# Nanobody substitutions against a pyruvate:ferredoxin oxidoreductase core domain

The target was a bacterial pyruvate:ferredoxin oxidoreductase core domain-containing protein.

Target sequence: MNDKAHNKLVTRLVDKIRKNASEIIEIEEIYTEDAEVILVSFGISARICRYILDQARKEGLKVGLLRFITVWPFPEERIRKLAEHIRAFVVVEINLGQIVFEVERAAGGQCDTFLIPHAGGHIHDPQKVWERVKKFFK

Starting nanobody, numbered sequentially along the chain: QVQLVESGGGLVQVGGSLRLSCVVSGSVDELIMIGWYRQAPGKRREMVADIIYTDVTDYAGSVKGRFTISRDNAKKTSYLQMNNVKPEDTGVYYCRLRQDGDYWGQGTQVTVSS

Backbone model:
């Protein structure tokens, strides 16, 4: 695979979209400036990740949240910047690795990226998800 | 409990081939984020090859065109095919699963002799 040619093409397309439709990029960040680990959420995982964020902060853990409202255009530059100062991204998604792949590419190896996969389209038990995610906060 | 066990390491001559296997056991339905890392004597552990569910692969520049990562989810196994090996490929090879935790195997030794 020619990663440089592929990345150049993707970057060119993203830059063109940003210059002409920049107001469509929407992300939400909570406590990302002092985070050691950032939860990444999209769609139906957003509420459970907000719950996990609140629980982690109550326990004194430096966890932040990055919530995608729109995925495309992808906020590569912001993720690259965050990756300079955090230990890991933890992506909670029902898609089988599409978002975590893009997060890992944008992070560029500056931190680790991990996946919490969730088959079946729904995250039904906050406590079970919390138990899976908190492994990364140690 | 998730466990990763590597096998297939050993002695191989320069220019030869070797196939490593990583069997994953425990409560894992699919290998989504599985990869191979290596540590040469006196060096830091480095990524060699990585694969994500959609069969998107990434390789360290030093192994591109020579190594191929693959997986068989029915067997919960990842493979690293090493062709045209070089002395700098000598090291301990580890598989790593980056889902629902950060899991590593114990490693398998590969030694390339001239």
């Amino acid at each position: 695979m020619n990663d440089k040619a592929h990345n150049k093409l993707v970057t060119r397309l993203v830059d063109k979209i940003r210059k002409n439709a920049s107001e469509i990029i929407e992300i939400e960040e909570i406590y990302t400036e002092d985070a050691e680990v950032i939860l990444v959420s999209f769609g139906i995982s957003a509420r459970i990740c907000r719950y996990i964020l609140d629980q982690a902060r109550k326990e004194g853990l430096k966890v932040g949240l990055l919530r995608f409202i729109t995925v495309w255009p992808f906020p590569e530059e912001r993720i690259r910047k965050l990756a300079e100062h955090i230990r890991a991204f933890v992506v909670v998604e029902i898609n089988l690795g599409q978002i975590v792949f893009e997060v890992e590419r944008a992070a560029g190896g500056q931190c680790d990226t991990f996946l919490i996969p969730h088959a079946g389209g729904h995250i039904h038990d906050p406590q079970k998800v919390w138990e899976r995610v908190k492994k990364f906060f140690k | 409990q998730v466990q990763l066990v590597e096998s297939g390491g050993g002695l191989v001559q320069v220019g030869g081939s070797l196939r490593l296997s990583c069997v994953v056991s425990g409560s894992v339905d699919e290998l989504i984020m599985i990869g191979w890392y290596r540590q040469a004597p006196g060096k830091r552990r480095e990524m060699v090859a990585d694969i994500i569910y959609t069969d998107v692969t990434d390789y360290a520049g030093s192994v591109k065109g020579r190594f191929t990562i693959s997986r068989d989810n029915a067997k919960k196994t990842s493979y690293l095919q090493m062709n045209n090996v070089k002395p700098e490929d000598t090291g301990v090879y580890y598989c790593r699963l980056r889902q629902d935790g950060d899991y590593w195997g114990q490693g398998t030794q590969v030694t390339v002799s001239s």

All structures, and the effects on binding judged from their interfaces, were computed rather than measured.

## Trial 1: D58->S, D100->R, D102->Y, Y103->W

In the binder's CDR3, D100 lay against target R132 and shared a backbone hydrogen bond with target L115, D102 rested on target F114 near target D112, and Y103 grazed target K135. D58 in CDR2 had no steady partner.

Together the substitutions were predicted to impair binding severely, so the starting design remained the reference. No reliable pose emerged, leaving the cause unassigned.

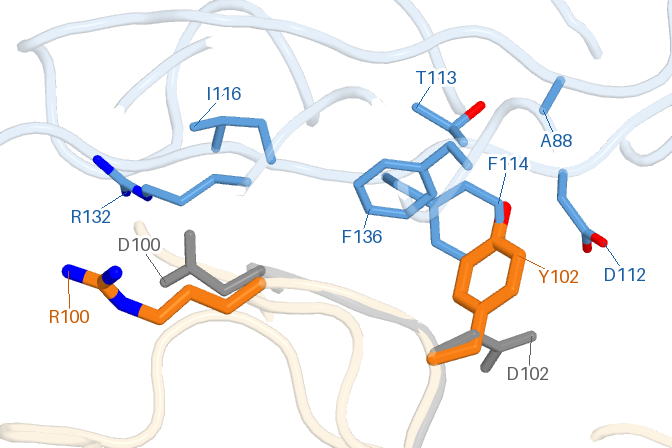
Binder D102->Y and D100->R on the reference pose, with old side chains gray, new ones orange and target residues, including D112, F114 and R132, blue. Dashes in these pictures mark polar contacts in a single prediction; some don't hold up in repeat predictions, and the text doesn't count them.

## Trial 2: I32->A, M33->Q, I52->R, G101->A

In CDR1, I32 touched target L96, L115 and P117, and M33 touched target V100 and L115. I52 in CDR2 met target F101, while G101 in CDR3 skimmed target F114 and F136.

Predicted binding was greatly impaired, and the set was dropped. The variant could not be placed with confidence. Smaller or more polar side chains probably suited this hydrophobic patch poorly, though none was tested alone.

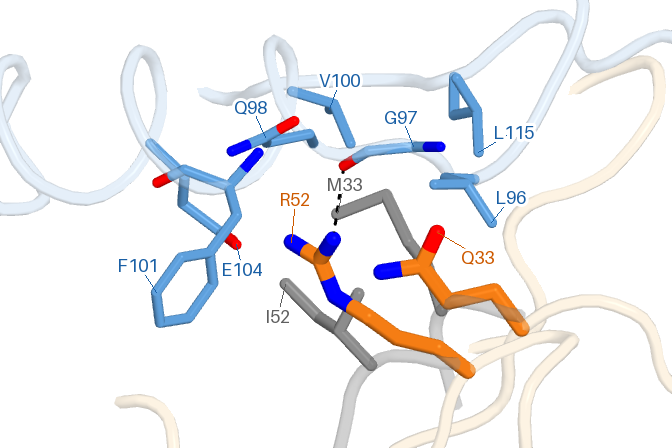
Binder I52->R and M33->Q, with target L96, V100, F101 and L115.

## Trial 3: R96->G

Binder R96 in CDR3 formed a salt bridge with target D112.

This substitution alone was predicted to impair binding sharply, and the reference stood. No dependable complex was obtained. Glycine has no side chain to pair with the aspartate, and its flexibility may also have loosened the base of the loop.

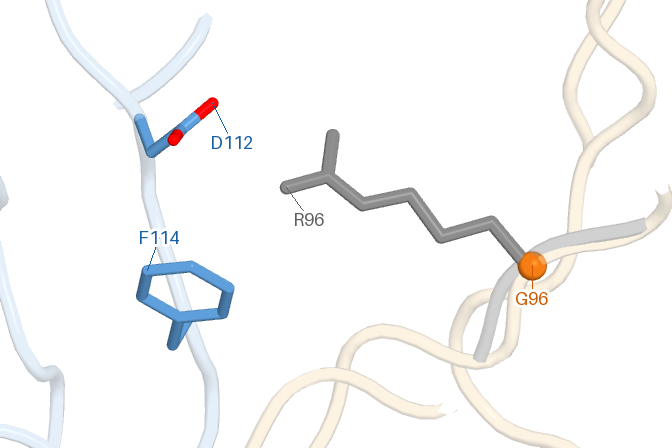
Binder R96->G on the reference pose, with target D112 and F114.

## Trial 4: I32->L, R98->L, D100->M, Y103->V

R98 in CDR3 formed a salt bridge with target E104, hydrogen-bonded to the backbone of target T113 and lay against target F114. Its backbone, like that of binder D100, bonded to the backbone of target L115. D100 also touched target R132, binder I32 met target L96, L115 and P117, and binder Y103 brushed target K135.

The combination was rejected, with a large predicted impairment of binding. Its pose was uncertain. Losing the arginine's polar contacts was a plausible cause, but the other substitutions could have contributed.

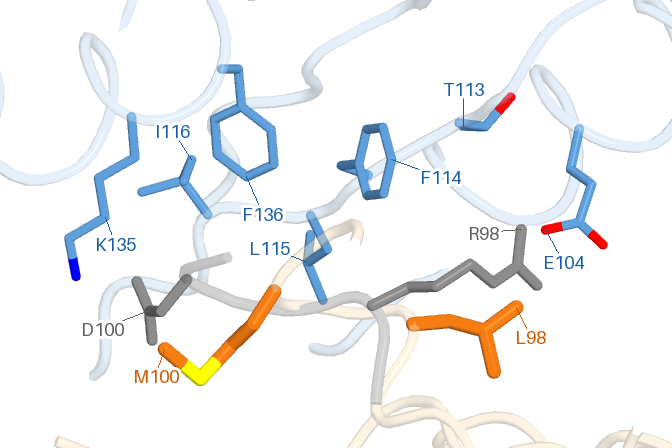
Binder D100->M and R98->L on the reference pose, with target E104, T113, F114 and L115.

## Trial 5: D50->S, I52->T, Y53->W, G101->R

In CDR2, D50 sat near the like-charged target E104, I52 touched target F101, and Y53 touched target L96. Binder G101 only grazed target F114 and F136.

These changes were predicted to impair binding heavily and were not kept. No trustworthy pose showed why. Any relief of charge repulsion may have been outweighed by poorer hydrophobic packing or by the added bulk.

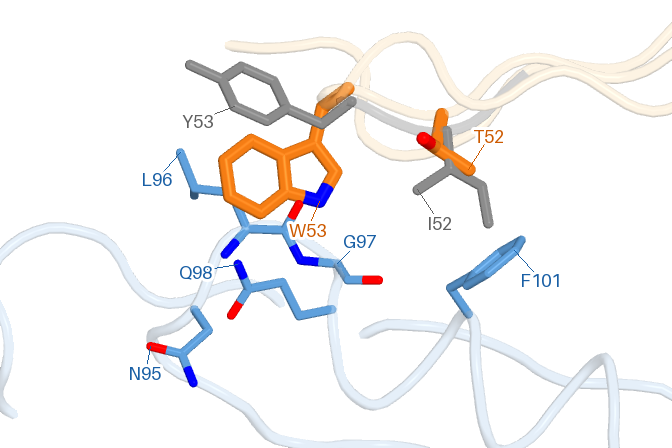
Binder Y53->W and I52->T on the reference pose, with target L96, G97 and F101.

## Trial 6: R98->F

Binder R98 paired with target E104, lay on target F114 and hydrogen-bonded to the target backbone at T113 and L115.

Phenylalanine was predicted to impair binding severely, so arginine stayed. The variant had no reliable placement. An aromatic ring can pack but offers neither charge nor hydrogen-bond donors, which suggested that this position needed the arginine's polar end.

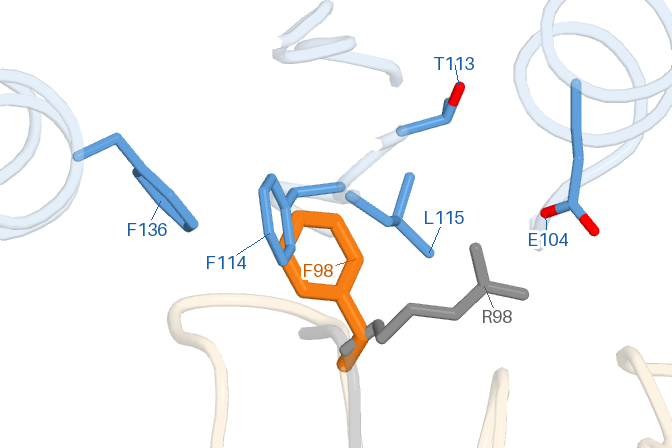
Binder R98->F on the reference pose, with target E104, T113 and F114.

## Trial 7: T54->N

Binder T54 in CDR2 made no consistent contact with the target.

The substitution was predicted to improve binding, and the variant became the reference. N54 hydrogen-bonded to the backbone of target L96, and the pose shifted. Binder M33 and D50 gained contact with target F101, and binder I52 with target L115. In exchange, target L115 lost its packing with binder M33 and its backbone bonds to binder R98 and D100. The longer amide side chain probably reached where threonine could not, although the repacking may also have helped.

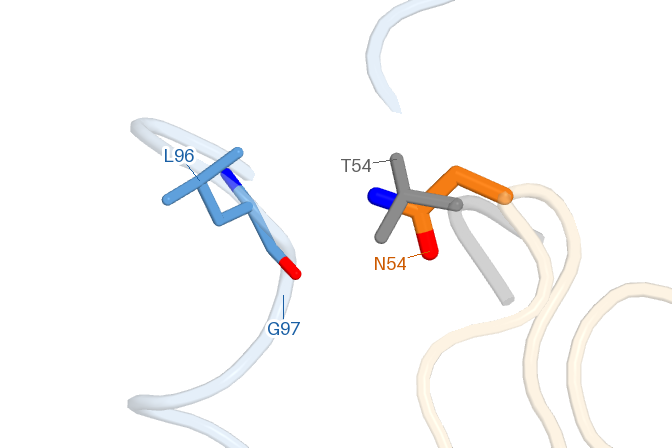
Binder T54->N, with the old binder laid onto the new pose beside target L96 and G97.

## Trial 8: Y53->E, T57->V, D100->W, G101->I

In CDR2, Y53 now lay on target L115 and P117, and T57 brushed target F101. In CDR3, D100 packed and formed a salt bridge with target K135, while G101 skimmed target F114.

Binding was predicted to be strongly impaired, leaving the reference unchanged. No confident placement was found. A carboxylate facing hydrophobic residues and the loss of a charge pair were both possible causes.

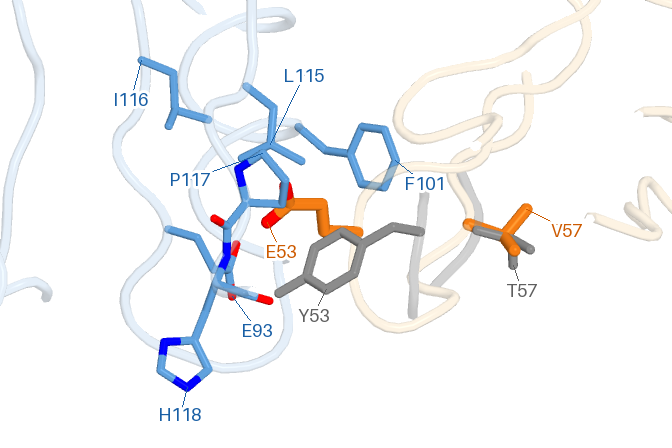
Binder Y53->E and T57->V on the reference pose, with target F101, L115 and P117.

## Trial 9: T57->F, D58->Q, R98->Y, Q99->D

Binder D58 now touched target F101 and formed a salt bridge with target R105. Binder R98 still engaged target E104, T113 and F114, while binder T57 and Q99 lightly touched target F101 and F114, respectively.

The set was predicted to impair binding greatly and was discarded. Its contacts could not be modelled reliably. Removing the charges that paired with target E104 and R105 was a likely contributor.

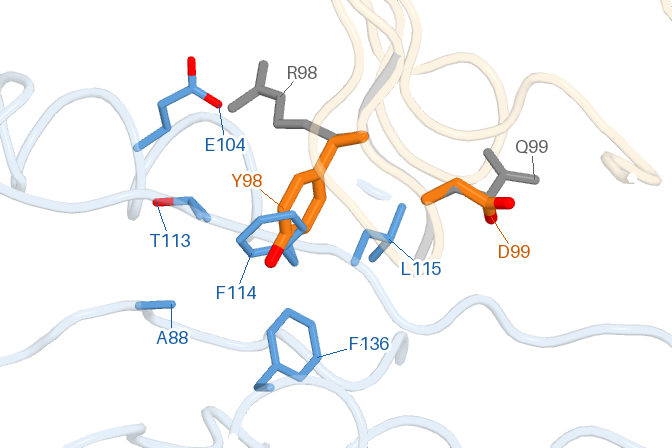
Binder R98->Y and Q99->D on the reference pose, with target E104, T113 and F114.

## Trial 10: D102->S

D102 in CDR3 rested on target F114, with its negative charge close to that of target D112.

Serine was predicted to improve binding and was carried into the reference. S102 kept the contact with target F114. Elsewhere, binder framework residue Y37 gained a hydrogen bond to target E104, and binder R98 lost its bond to the backbone of target T113. The small neutral side chain probably relieved repulsion while preserving the packing.

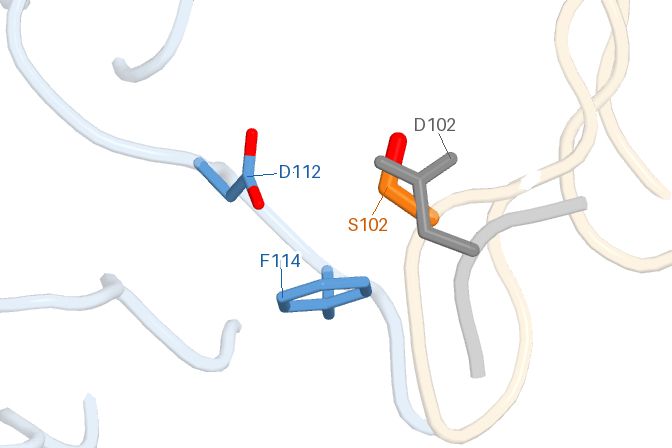
Binder D102->S, with target D112 and F114.

## Trial 11: I52->L, Y53->I, Q99->N, G101->H

In CDR2, I52 contacted target G97, F101 and L115, and Y53 contacted target L115 and P117. In CDR3, Q99 and G101 made only glancing contact with target F114 and F136.

Predicted binding improved, and this variant became the reference. L52 touched target V100 in place of G97, keeping F101 and L115, while I53 retained only target P117. N99 stayed marginal, and H101 grazed target F114, K135 and K138. Binder E30 gained a salt bridge with target R132, and binder R98 recovered its bond to the backbone of target T113. A better hydrophobic fit or these polar gains could explain the result, but no substitution was isolated.

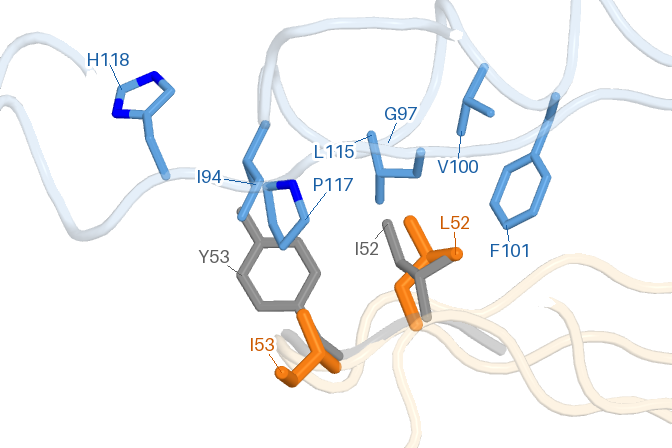
Binder I52->L and Y53->I, with target V100, F101, L115 and P117.

## Trial 12: I32->T, L52->N, V56->W, D58->W

Binder I32 lay on target L115 and P117. In CDR2, L52 met target V100, F101 and L115, V56 met target L96, and D58 touched target F101 while pairing with target R105.

The substitutions were predicted to impair binding severely, and the reference held. No dependable pose resulted. Polar side chains on the hydrophobic patch, crowding by tryptophan and the missing salt bridge could each have played a part.

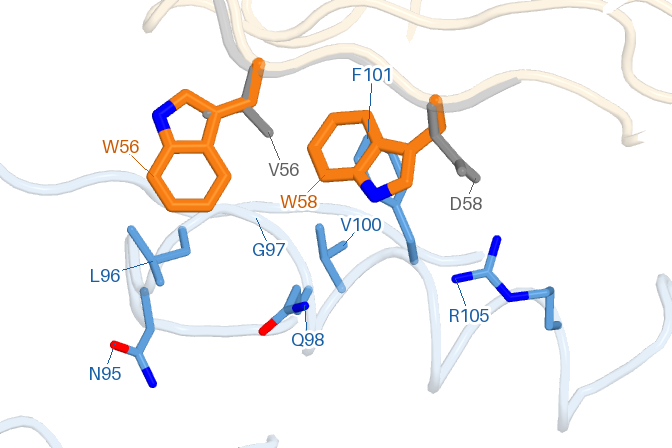
Binder D58->W and V56->W on the reference pose, with target L96, F101 and R105.

## Trial 13: I32->T, R96->I, D100->E, S102->A

I32 in CDR1 touched target L115 and P117. In CDR3, R96 paired with target D112, D100 lay against target K135, and S102 rested on target F114.

A large impairment of binding was predicted, so none was retained. The complex could not be modelled confidently. Loss of the arginine's charge fitted the result of trial 3, but could not be separated from the other changes.

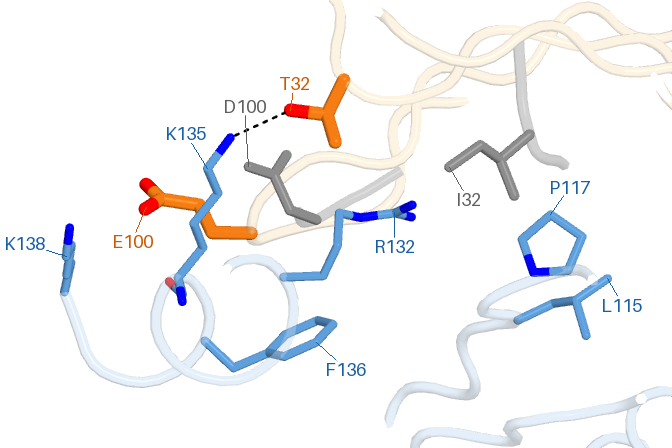
Binder D100->E and I32->T, with target L115, P117, R132 and K135.

## Trial 14: D100->L

D100 in CDR3 lay against target K135.

Leucine was predicted to impair binding, and aspartate was kept. L100 touched target R132 instead, and the salt bridge between that arginine and binder E30 disappeared. A hydrophobic side chain probably suited this basic patch less well and may have disturbed the neighbouring charge pair.

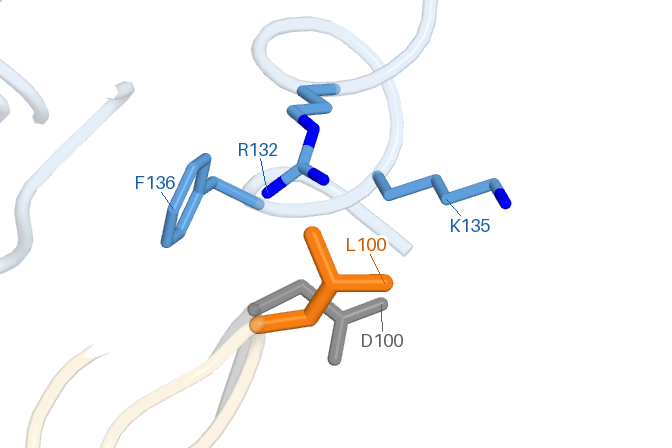
Binder D100->L, with target R132, K135 and F136.

## Trial 15: R96->Y

Binder R96 in CDR3 still formed its salt bridge with target D112.

With tyrosine, predicted binding was greatly impaired, and the reference was unchanged. No reliable pose was obtained. Glycine and tyrosine had each fared badly here despite their different sizes, pointing to the lost positive charge as the likely common cause.

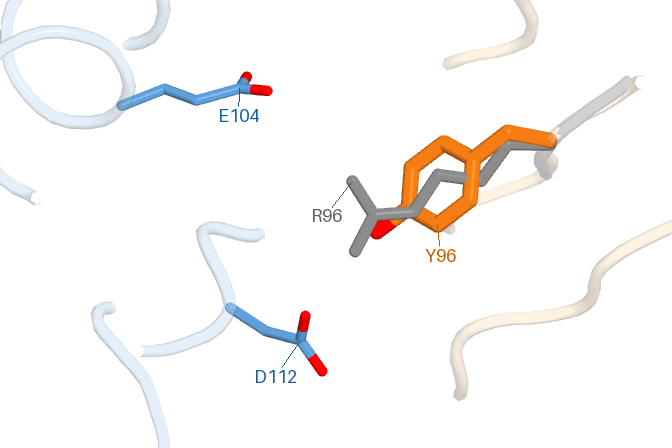
Binder R96->Y on the reference pose, with target E104 and D112.

## The resulting design

The best design was that of trial 11, carrying I52->L, Y53->I, T54->N, Q99->N, G101->H and D102->S. Together these were predicted to improve binding greatly over the start, with a confidently modelled interface.

Final sequence: QVQLVESGGGLVQVGGSLRLSCVVSGSVDELIMIGWYRQAPGKRREMVADILINDVTDYAGSVKGRFTISRDNAKKTSYLQMNNVKPEDTGVYYCRLRNDHSYWGQGTQVTVSS

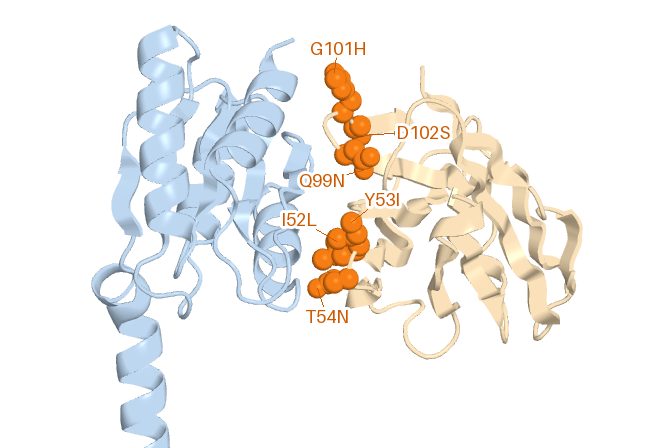
The whole final complex, with the target pale blue, the binder pale orange and side chains that differ from the start as orange spheres.

## What the predictions favored

The predictions favored hydrophobic packing supported by matched charges. Nonpolar side chains at binder positions 32, 33, 52, 53 and 56 covered target L96, V100, F101, F114, L115 and P117. Every set that put polar or charged residues there fared badly, though always alongside other changes.

Arginines at binder positions 96 and 98, paired with target D112 and E104, had the clearest support from single substitutions. Single substitutions also favored asparagine over threonine at binder 54, where it reached the target backbone, serine over aspartate at 102, near target D112, and aspartate over leucine at 100, beside target K135. Binder E30, Y37 and D58 added polar contacts with target R132, E104 and R105, respectively, but were never tested individually.

The predictions argued against replacing either arginine with an uncharged residue, placing an acid next to target D112, or giving up the nonpolar cover of the patch around target F101 and L115.